Scientist: A helical leucine, cradled by the loops of an antibody's VH domain, marks this site on the chaperone modulatory protein CbpM from Pseudoroseomonas.
The target sequence is MPRRTIFLQAGLGEARLEAWVAEGWIGRDTAPDEAELARIALIQALTEELGVNEAGVDVALGLLDQLHGLRRALRQMQAELDRLPPPLRTALIEAARRGD
The starting Fv is VH: EVQLQQSGPELVQPGASVKISCKTSGYTFTDYVMHWVKQSHGKSLEWIGGILALLDITSYKQSFKDKATLTVDKSSSTAYMELNSLTSEDSAVYYCATNRKMYWGQGTLVTVSA VL: DILLTQSPAILSVSPGERVSFSCRASQSVDDLLHWFQQRINGSPRLLIEYASNLASGIPSRFSGSGSGTDFTLTINSVESEDIADYYCQQTKKSPSTFGSGTKLEIK

Predicted complex (target, then binder):
Amino acid sequence: MPRRTIFLQAGLGEARLEAWVAEGWIGRDTAPDEAELARIALIQALTEELGVNEAGVDVALGLLDQLHGLRRALRQMQAELDRLPPPLRTALIEAARRGD
Amino acid sequence: EVQLQQSGPELVQPGASVKISCKTSGYTFTDYVMHWVKQSHGKSLEWIGGILALLDITSYKQSFKDKATLTVDKSSSTAYMELNSLTSEDSAVYYCATNRKMYWGQGTLVTVSA
Amino acid sequence: DILLTQSPAILSVSPGERVSFSCRASQSVDDLLHWFQQRINGSPRLLIEYASNLASGIPSRFSGSGSGTDFTLTINSVESEDIADYYCQQTKKSPSTFGSGTKLEIK
Repeated sequence: MPRRTIFLQAGLGEARLEAWVAEGWIGRDTAPDEAELARIALIQALTEELGVNEAGVDVALGLLDQLHGLRRALRQMQAELDRLPPPLRTALIEAARRGD
Repeated sequence: EVQLQQSGPELVQPGASVKISCKTSGYTFTDYVMHWVKQSHGKSLEWIGGILALLDITSYKQSFKDKATLTVDKSSSTAYMELNSLTSEDSAVYYCATNRKMYWGQGTLVTVSA
Repeated sequence: DILLTQSPAILSVSPGERVSFSCRASQSVDDLLHWFQQRINGSPRLLIEYASNLASGIPSRFSGSGSGTDFTLTINSVESEDIADYYCQQTKKSPSTFGSGTKLEIK
């Protein structure tokens, strides 16, 4: 889907699309995935529903990015544990519980 | 099905406080702004403020900053509005609304008696 | 604050007629204008988002148009259940504000 069409479906007109890209709040070159659609909804809530100014949106989005980064790291750690043979994974988990 | 159930009518004396609840179900409570709206008898709607539990952000119309306090209880998916120092001008129906005001509570009548 | 002026205050029509509700903003709100219906003893009900987008579950006889300062809600064939008050709301500039409303009556 063209990027413009997706933003119109989210209620975001062309002028706001360009303004948000210029602010660095959304990406310019990719069709939005589920995470970016949620980000667009958050920007709309902060600006349209709550009246948060530009500086406040910058802080909120920065904190959200840090949260997503942490969640990605935790998922990567889980994936590495899942790649272990079941006996080794079980032994490692039990050792961690015991503090060895 | 999304539901917003508000607490019942309040009859209070001038100078008192009241706390209105808005219990929600059927959607992800923390991810949508909960708005509060005042409607005096026979008059239009007036936005009081909104709260976004996801980021713990609250915003108020300036005229309500010293009148209203918005809070949430995430564990029960319930939003609250407390109105303090009530006068007859505070007598109104108060609504909660969420999802860009797609869903509204049934309203809570507050009557401040002389 | 952005003032929204709705006119007329009362519309009185017969079933099946086409009616239009006017909302004028004191300054541009782009397309950030929304329309609500409120029946007697009922809660507000969202009809139109962003000037022209029909909300979920709303009959197609309702439509919205306009941008900037002049907005119109239209019912192309009024039905008896459309007896209500109608309000516009802007979300361009905080605080969000509502119009004074237009009452629709059936003759």

Colleague: All the structures and binding changes here come from computation, not measurement. Numbering is sequential along each chain, and residues without a VH or VL prefix are the target's. That leucine is Leu50, and beside it Glu49 hydrogen-bonds to VH His35 and Glu48 to VL Tyr50.

Scientist: VH Ser59 hydrogen-bonds to the Leu50 backbone, VL Leu32 rests on Arg16, VL Asp31 grazes Arg16, and VL Ser94 grazes Leu50 and Gly51. How does binding shift, if at all, with VH S59T plus VL D31Y, L32T and S94G?

Colleague: Downward, in the prediction, so the starting design remains the incumbent. VH Thr59 keeps the hydrogen bond and VL Tyr31 meets Gly11, but the pose moves, VL Thr32 leaves Arg16 and VL Gly94 has no steady partner. Those smaller side chains may cover too little surface.

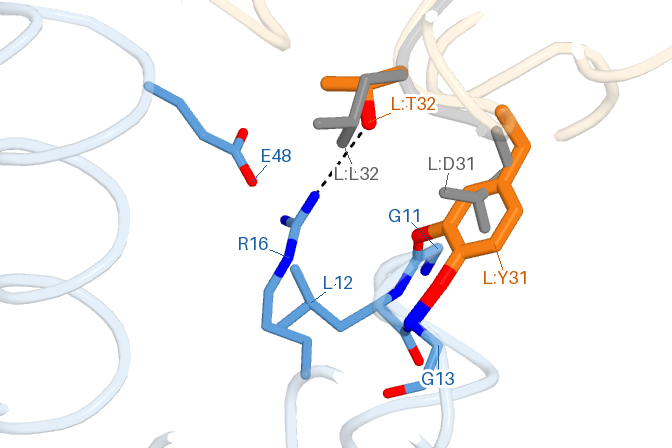
VL D31Y and L32T near Gly11, Arg16 and Glu48, with old side chains gray, new ones orange and target residues blue. In every panel, a dashed line is a polar contact in that particular model; the description keeps to bonds found in a majority of the models.

Scientist: VH Val33 lies against Ala45, Glu49 and Leu50, and VH His35 bonds to Glu49. Do VH V33I and H35K improve complementarity?

Colleague: No, predicted binding worsens. VH Ile33 additionally reaches Leu46 and VH Lys35 forms a salt bridge with Glu49, while VH Leu55 loses Leu42. The contacts don't readily explain the decline, though burying a lysine can cost more than its salt bridge repays.

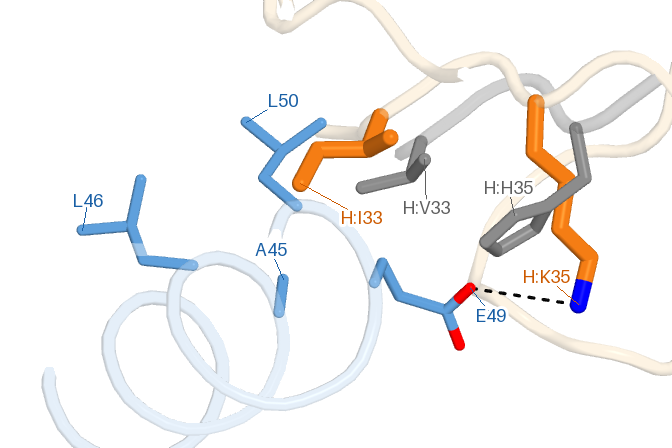
VH V33I and H35K with Ala45, Leu46, Glu49 and Leu50.

Scientist: VL Leu32 sits on Arg16, and VL Ser94 just brushes Leu50 and Gly51. What is the verdict on VL L32F with S94M: tighter, looser or the same?

Colleague: Tighter, as modelled, and this variant becomes the incumbent. VL Phe32 spans Arg16 and Glu48, and VL Met94 settles onto Leu50 and Gly51. VL Thr91 gains a hydrogen bond to Glu48 and VH Arg100 meets Gln44, although VH Leu55 leaves Leu42. The larger nonpolar side chains probably fill spare room, but their shares can't be separated.

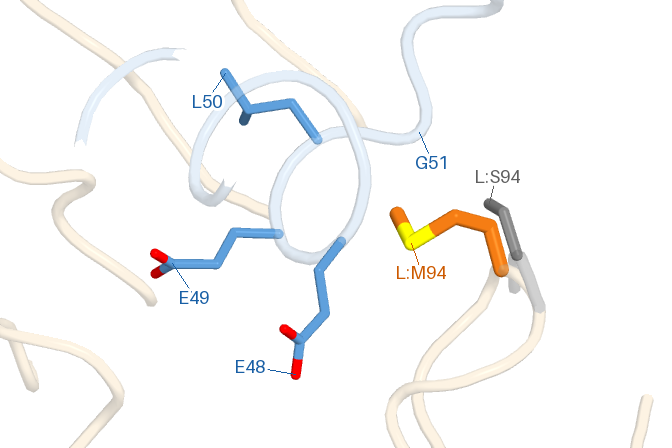
VL S94M beside Glu48, Glu49, Leu50 and Gly51.

Scientist: How would VL F32Y, T91S, K92R and M94L change engagement? VL Phe32, Thr91 and Met94 make the contacts you just described, and VL Lys92 has no steady partner.

Colleague: They leave predicted engagement about the same, so the incumbent stays. VL Tyr32 adds a hydrogen bond to Arg16, VL Ser91 keeps the one to Glu48, VL Leu94 lies on Glu49 and Leu50, and VL Arg92 stays free. These conservative substitutions seem to preserve the essential chemistry.

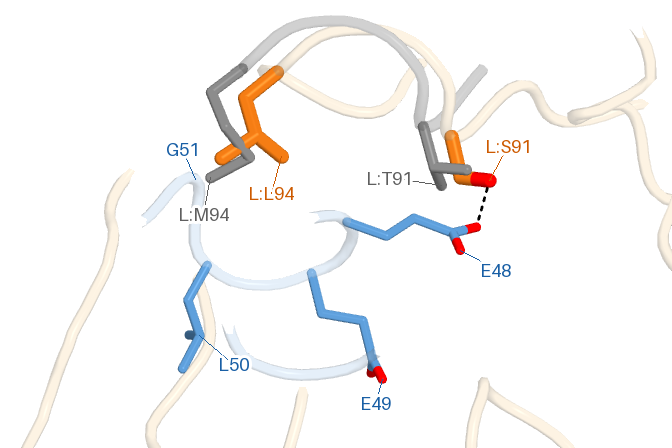
VL M94L and T91S with Glu48, Glu49, Leu50 and Gly51.

Scientist: VH Val33 touches Ala45, Glu49 and Leu50, and VH Ile57 also touches Leu50. In which direction do VH V33H and I57L push binding?

Colleague: Sharply downward in the prediction, with no reliable pose to read contacts from. A polar ring may fit poorly in the valine's place, or leucine's different branching may disturb the cradle around Leu50.

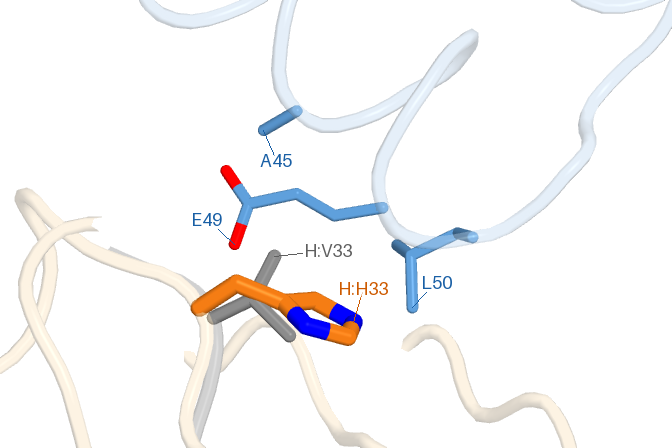
VH V33H laid onto the incumbent's pose, near Ala45, Glu49 and Leu50.

Scientist: VH Asn99 and Met102 have no steady contacts, VL Thr91 bonds to Glu48, and VL Met94 covers Leu50 and Gly51. How does binding shift with VH N99M and M102D plus VL T91G and M94L?

Colleague: It is predicted to fall. VH Met99 only skims Glu49, VH Asp102 finds nothing, and VL Leu94 keeps the methionine's partners. VL Gly91 has no hydroxyl for Glu48, and VH Ser59 loses its bond to the Leu50 backbone. Those missing hydrogen bonds plausibly contribute.

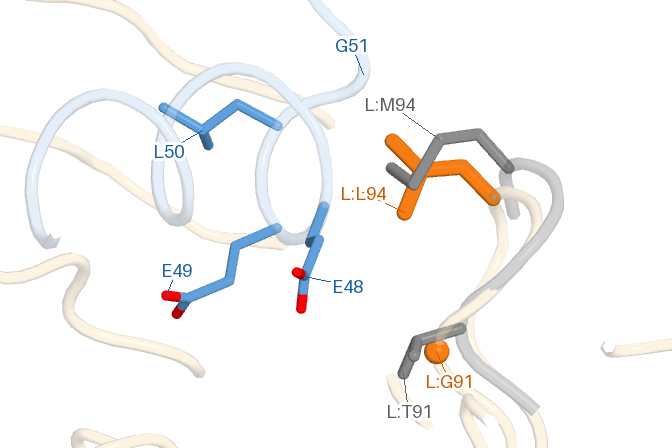
VL M94L and T91G beside Glu48, Glu49, Leu50 and Gly51.

Scientist: VH Gly50 lightly touches the target's Leu50, and VH Arg100 leans on Gln44. Do VH G50L and R100D improve the fit?

Colleague: No, computed binding is much worse, and no pose is trustworthy. There may be no room for a leucine at the glycine's position, and the aspartate would bring negative charge toward an already acidic helix.

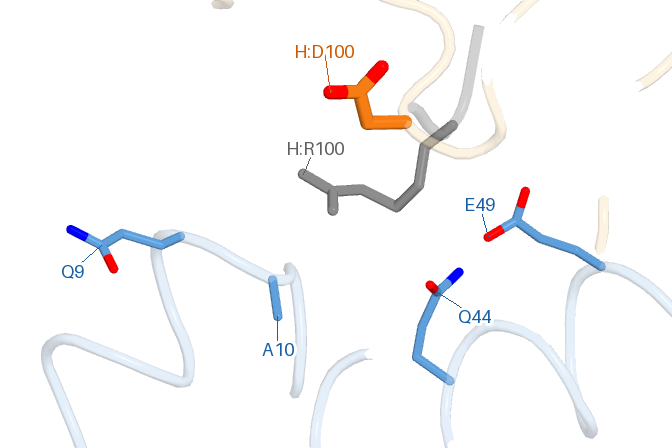
VH R100D superimposed on the incumbent's pose, with Gln9, Ala10, Gln44 and Glu49.

Scientist: Take VH V33F and R100D with VL Y50N and M94F. VH Val33 and VL Met94 flank Leu50, VH Arg100 meets Gln44, and VL Tyr50 touches Gly11 and bonds to Glu48. Tighter, looser or the same?

Colleague: Far looser, by prediction, and the placement is uncertain. The phenylalanines could crowd Leu50, while asparagine lacks the tyrosine's reach. VH R100D recurs here, but never appears alone, so its share is unknown.

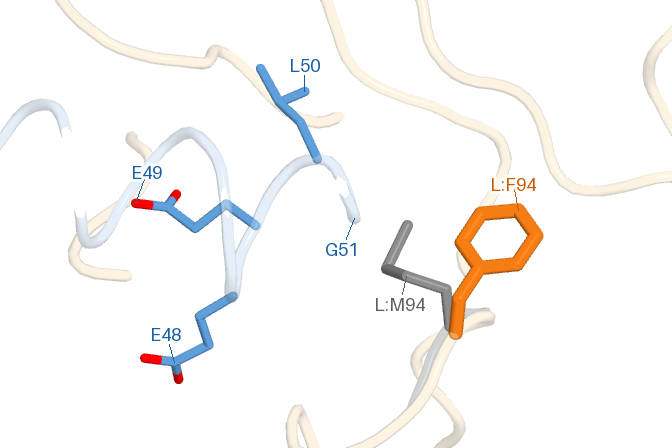
VL M94F overlaid on the incumbent's pose, by Glu48, Glu49, Leu50 and Gly51.

Scientist: VH Asn99, Lys101 and Met102 make no lasting contact, and VL Asn53 only skims Gly11. How would VH N99D, K101L and M102F with VL N53L change engagement?

Colleague: They strengthen predicted engagement, making this the incumbent. VH Asp99 forms a salt bridge and a backbone hydrogen bond with Arg3, VH Phe102 lies against that arginine, and VH Leu101 stays free. VL Leu53 covers Ile6, Gln9 and Ala10. Unchanged residues join in: framework VL Glu49 pairs with Arg3, and VH Arg100 bonds to its backbone despite their like charges. Recruiting the target's N-terminal helix is the likely gain, credited to the group.

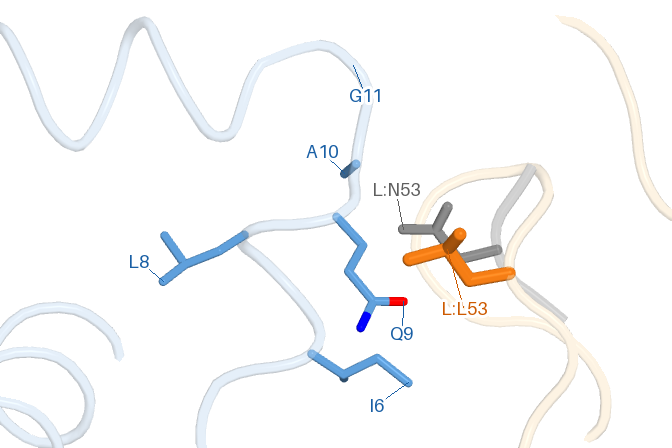
VL N53L with Ile6, Gln9, Ala10 and Gly11.

Scientist: VH Arg100 now holds the backbone of Arg3 and Arg4, and VL Asp31 that of Gly11 and Leu12. VH Gly50 and VL Met94 still border Leu50. Which way do VH G50M and R100H with VL D31R and M94S push binding?

Colleague: Steeply downward, the prediction says, without a dependable pose. The backbone bonds are probably hard to keep with these side chains, serine offers Leu50 little cover, and methionine may overfill the glycine's space.

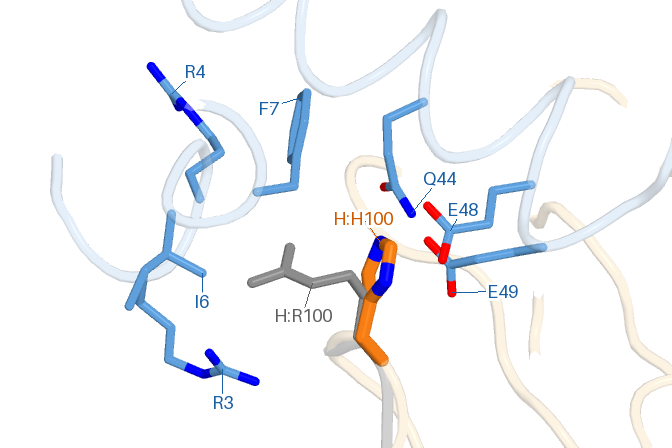
VH R100H placed on the incumbent's pose, near Arg3, Arg4, Gln44 and Glu49.

Scientist: VH Val33 and Ile57 both press on Leu50, the valine also on Ala45 and Glu49. How does binding shift with VH V33S and I57H?

Colleague: The computed shift is strongly downward, and no convincing pose emerges. Both substitutions put polar groups where branched hydrocarbons meet Leu50, which presumably spoils its nonpolar surroundings.

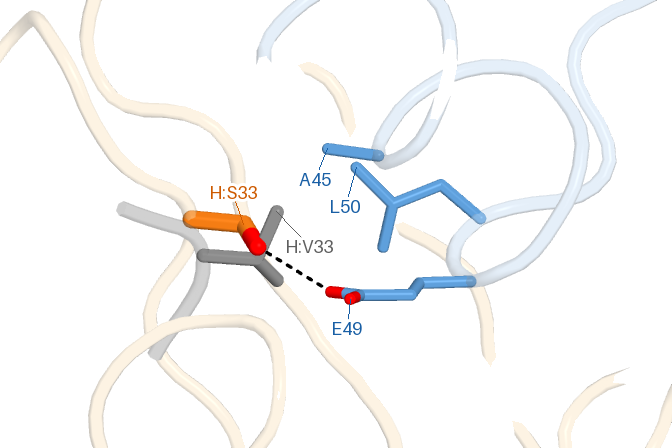
VH V33S beside Ala45, Glu49 and Leu50.

Scientist: VH Phe102 touches Arg3 and VL Asp30 touches Leu12. VL Tyr50 contacts Phe7, Ala10 and Glu48, and VL Leu53 covers Ile6, Gln9 and Ala10. Does VH F102W with VL D30S, Y50K and L53P improve complementarity?

Colleague: No, modelled binding worsens greatly. VL Lys50 merely brushes Ala10 and Gly11, and the other new residues hold nothing steadily. The pose moves, pulling VH Leu52 and Ile57 off Leu50. Losing the nonpolar cover on the N-terminal helix may unsettle the whole interface.

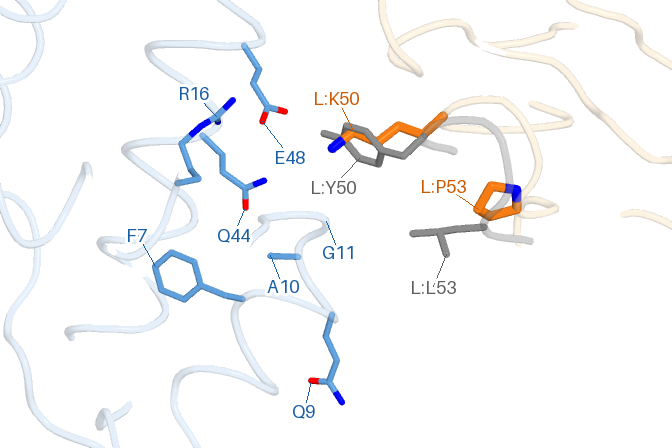
VL Y50K and L53P with Phe7, Gln9, Ala10 and Glu48.

Scientist: VH Asp99 pairs with Arg3, while VH Arg100 holds the Arg3 and Arg4 backbone and touches Gln44. Your verdict on VH D99E with R100Q?

Colleague: Much looser, as predicted. VH Glu99 lies on Ala45, close to the like charge of Glu49, instead of pairing with Arg3. VH Gln100 bonds to Arg4 and Glu49, but VH Phe102 loses Arg3 and VH Leu52 loses Leu50. Keeping the acid is apparently not enough when its length and its neighbour change.

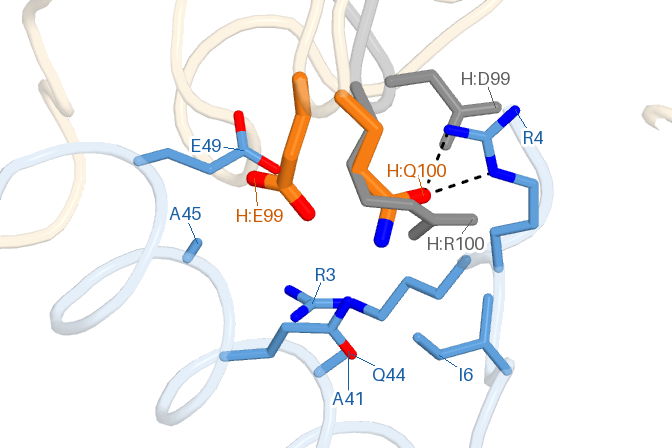
VH R100Q and D99E among Arg3, Arg4, Ala45 and Glu49.

Scientist: VH Leu52 touches Leu50, VH Asp99 binds Arg3, VL Phe32 rests on Arg16, and VL Tyr50 bonds to Glu48. How would VH L52R and D99P with VL F32L and Y50F change engagement?

Colleague: Predicted engagement weakens severely, leaving the pose unresolved. Proline cannot form the salt bridge, phenylalanine lacks the hydroxyl for Glu48, and arginine brings charge to Leu50. Any of these could matter.

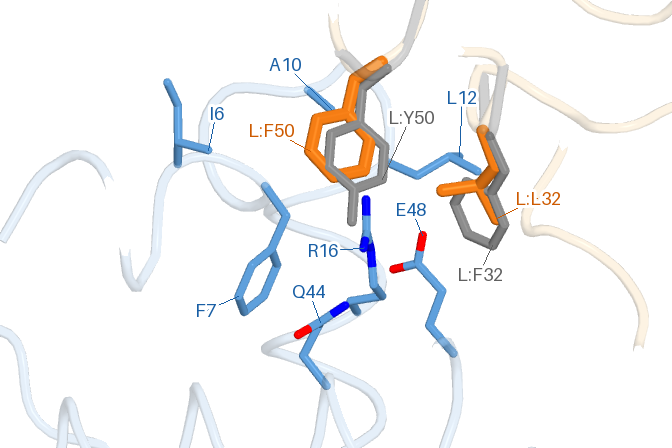
VL Y50F and F32L mapped onto the incumbent's pose, near Phe7, Arg16 and Glu48.

Scientist: VH Arg100 and Phe102 engage Arg3, VL Asp30 meets Leu12, and VL Leu53 spans Ile6, Gln9 and Ala10. In which direction do VH R100S and F102M with VL D30E and L53F push binding?

Colleague: Downward, in the model. VH Ser100 bonds to Glu49 instead, VH Met102 and VL Glu30 have no steady partners, and VL Phe53 keeps Gln9 and Ala10 but misses Ile6. A poorer hold on the N-terminal helix is a reasonable explanation.

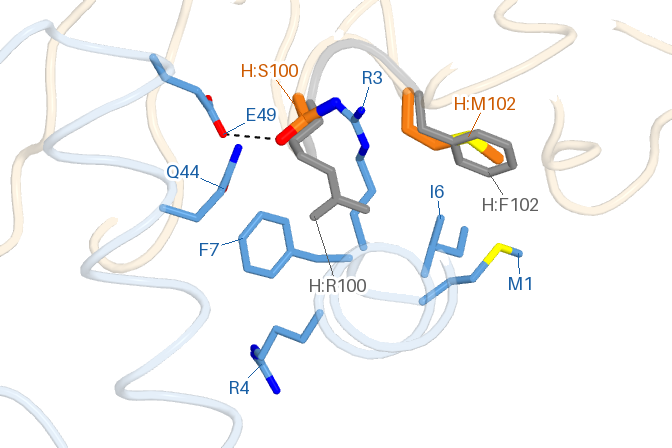
VH R100S and F102M with Arg3, Arg4, Gln44 and Glu49.

Scientist: VH Leu52 lies on Leu50, VL Asp30 on Leu12, and VH Phe102 and VL Glu49 both engage Arg3. How does binding shift with VH L52V and F102Y plus VL D30E and E49V?

Colleague: It drops a long way in the prediction, and no pose is credible. Valine at VL 49 cannot pair with Arg3, and at VH 52 it may be too short for Leu50.

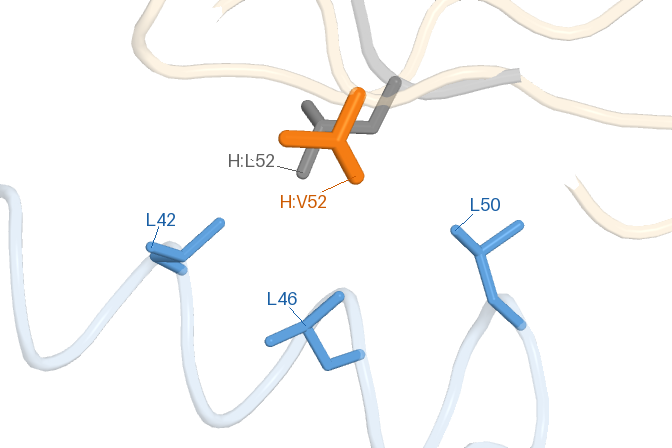
VH L52V beside Leu42, Leu46 and Leu50.

Scientist: VH Leu52 contacts Leu50, VL Tyr50 and Leu53 cover the stretch from Ile6 to Ala10, and VL Tyr50 and Thr91 bond to Glu48. Does VH L52A with VL Y50V, L53D and T91A improve complementarity?

Colleague: No, binding is predicted to be far worse. VH Ala52 only grazes Leu46 and Leu50, VL Ala91 grazes Glu48, and VL Val50 and Asp53 lose steady contact. New VH contacts with Pro2 apparently don't make up for the lost packing and hydroxyls.

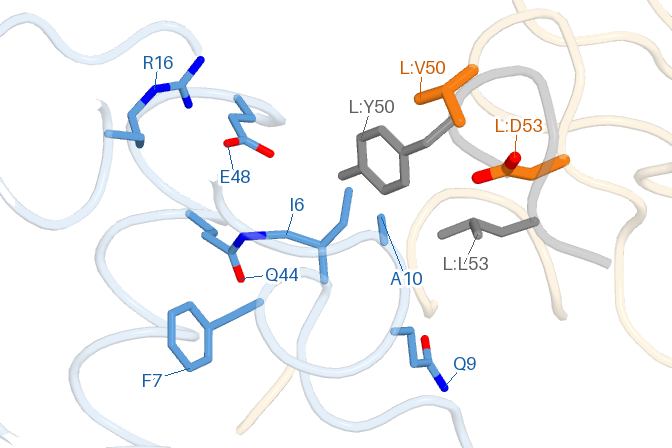
VL Y50V and L53D with Ile6, Phe7, Ala10 and Glu48.

Scientist: Which design is best overall?

Colleague: The incumbent, carrying VH N99D, K101L and M102F with VL L32F, N53L and S94M. Its predicted binding is far better than the starting design's, with moderate confidence in the interface.
Its sequence is VH: EVQLQQSGPELVQPGASVKISCKTSGYTFTDYVMHWVKQSHGKSLEWIGGILALLDITSYKQSFKDKATLTVDKSSSTAYMELNSLTSEDSAVYYCATDRLFYWGQGTLVTVSA VL: DILLTQSPAILSVSPGERVSFSCRASQSVDDFLHWFQQRINGSPRLLIEYASLLASGIPSRFSGSGSGTDFTLTINSVESEDIADYYCQQTKKMPSTFGSGTKLEIK

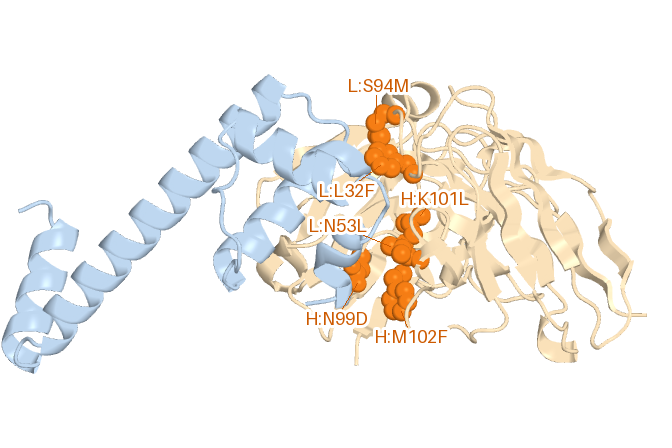
The final complex, with the target pale blue, the binder pale orange and side chains that differ from the start as orange spheres.

Scientist: So what does this target want from a binder?

Colleague: The predictions favor a nonpolar cradle for Leu50, built from VH Val33, Leu52 and Ile57 and a methionine or perhaps leucine at VL 94, with VH Ser59 bonding to its backbone. They favor neutral hydrogen-bond donors for the neighbouring glutamates: VH His35 for Glu49, and hydroxyls at VL 50 and 91 for Glu48. An aromatic ring at VL 32 suits Arg16. On the N-terminal helix, they favor acids at VH 99 and VL 49 with VH Phe102 around Arg3, VH Arg100 on the backbone, and VL Tyr50 and Leu53 over the nonpolar face.

They disfavor polar or much smaller residues in the cradle, bulk at VH 33 or 50, and removing the groups that hold Glu48 and Arg3. Every substitution comes in company, so these preferences remain inferences from combinations.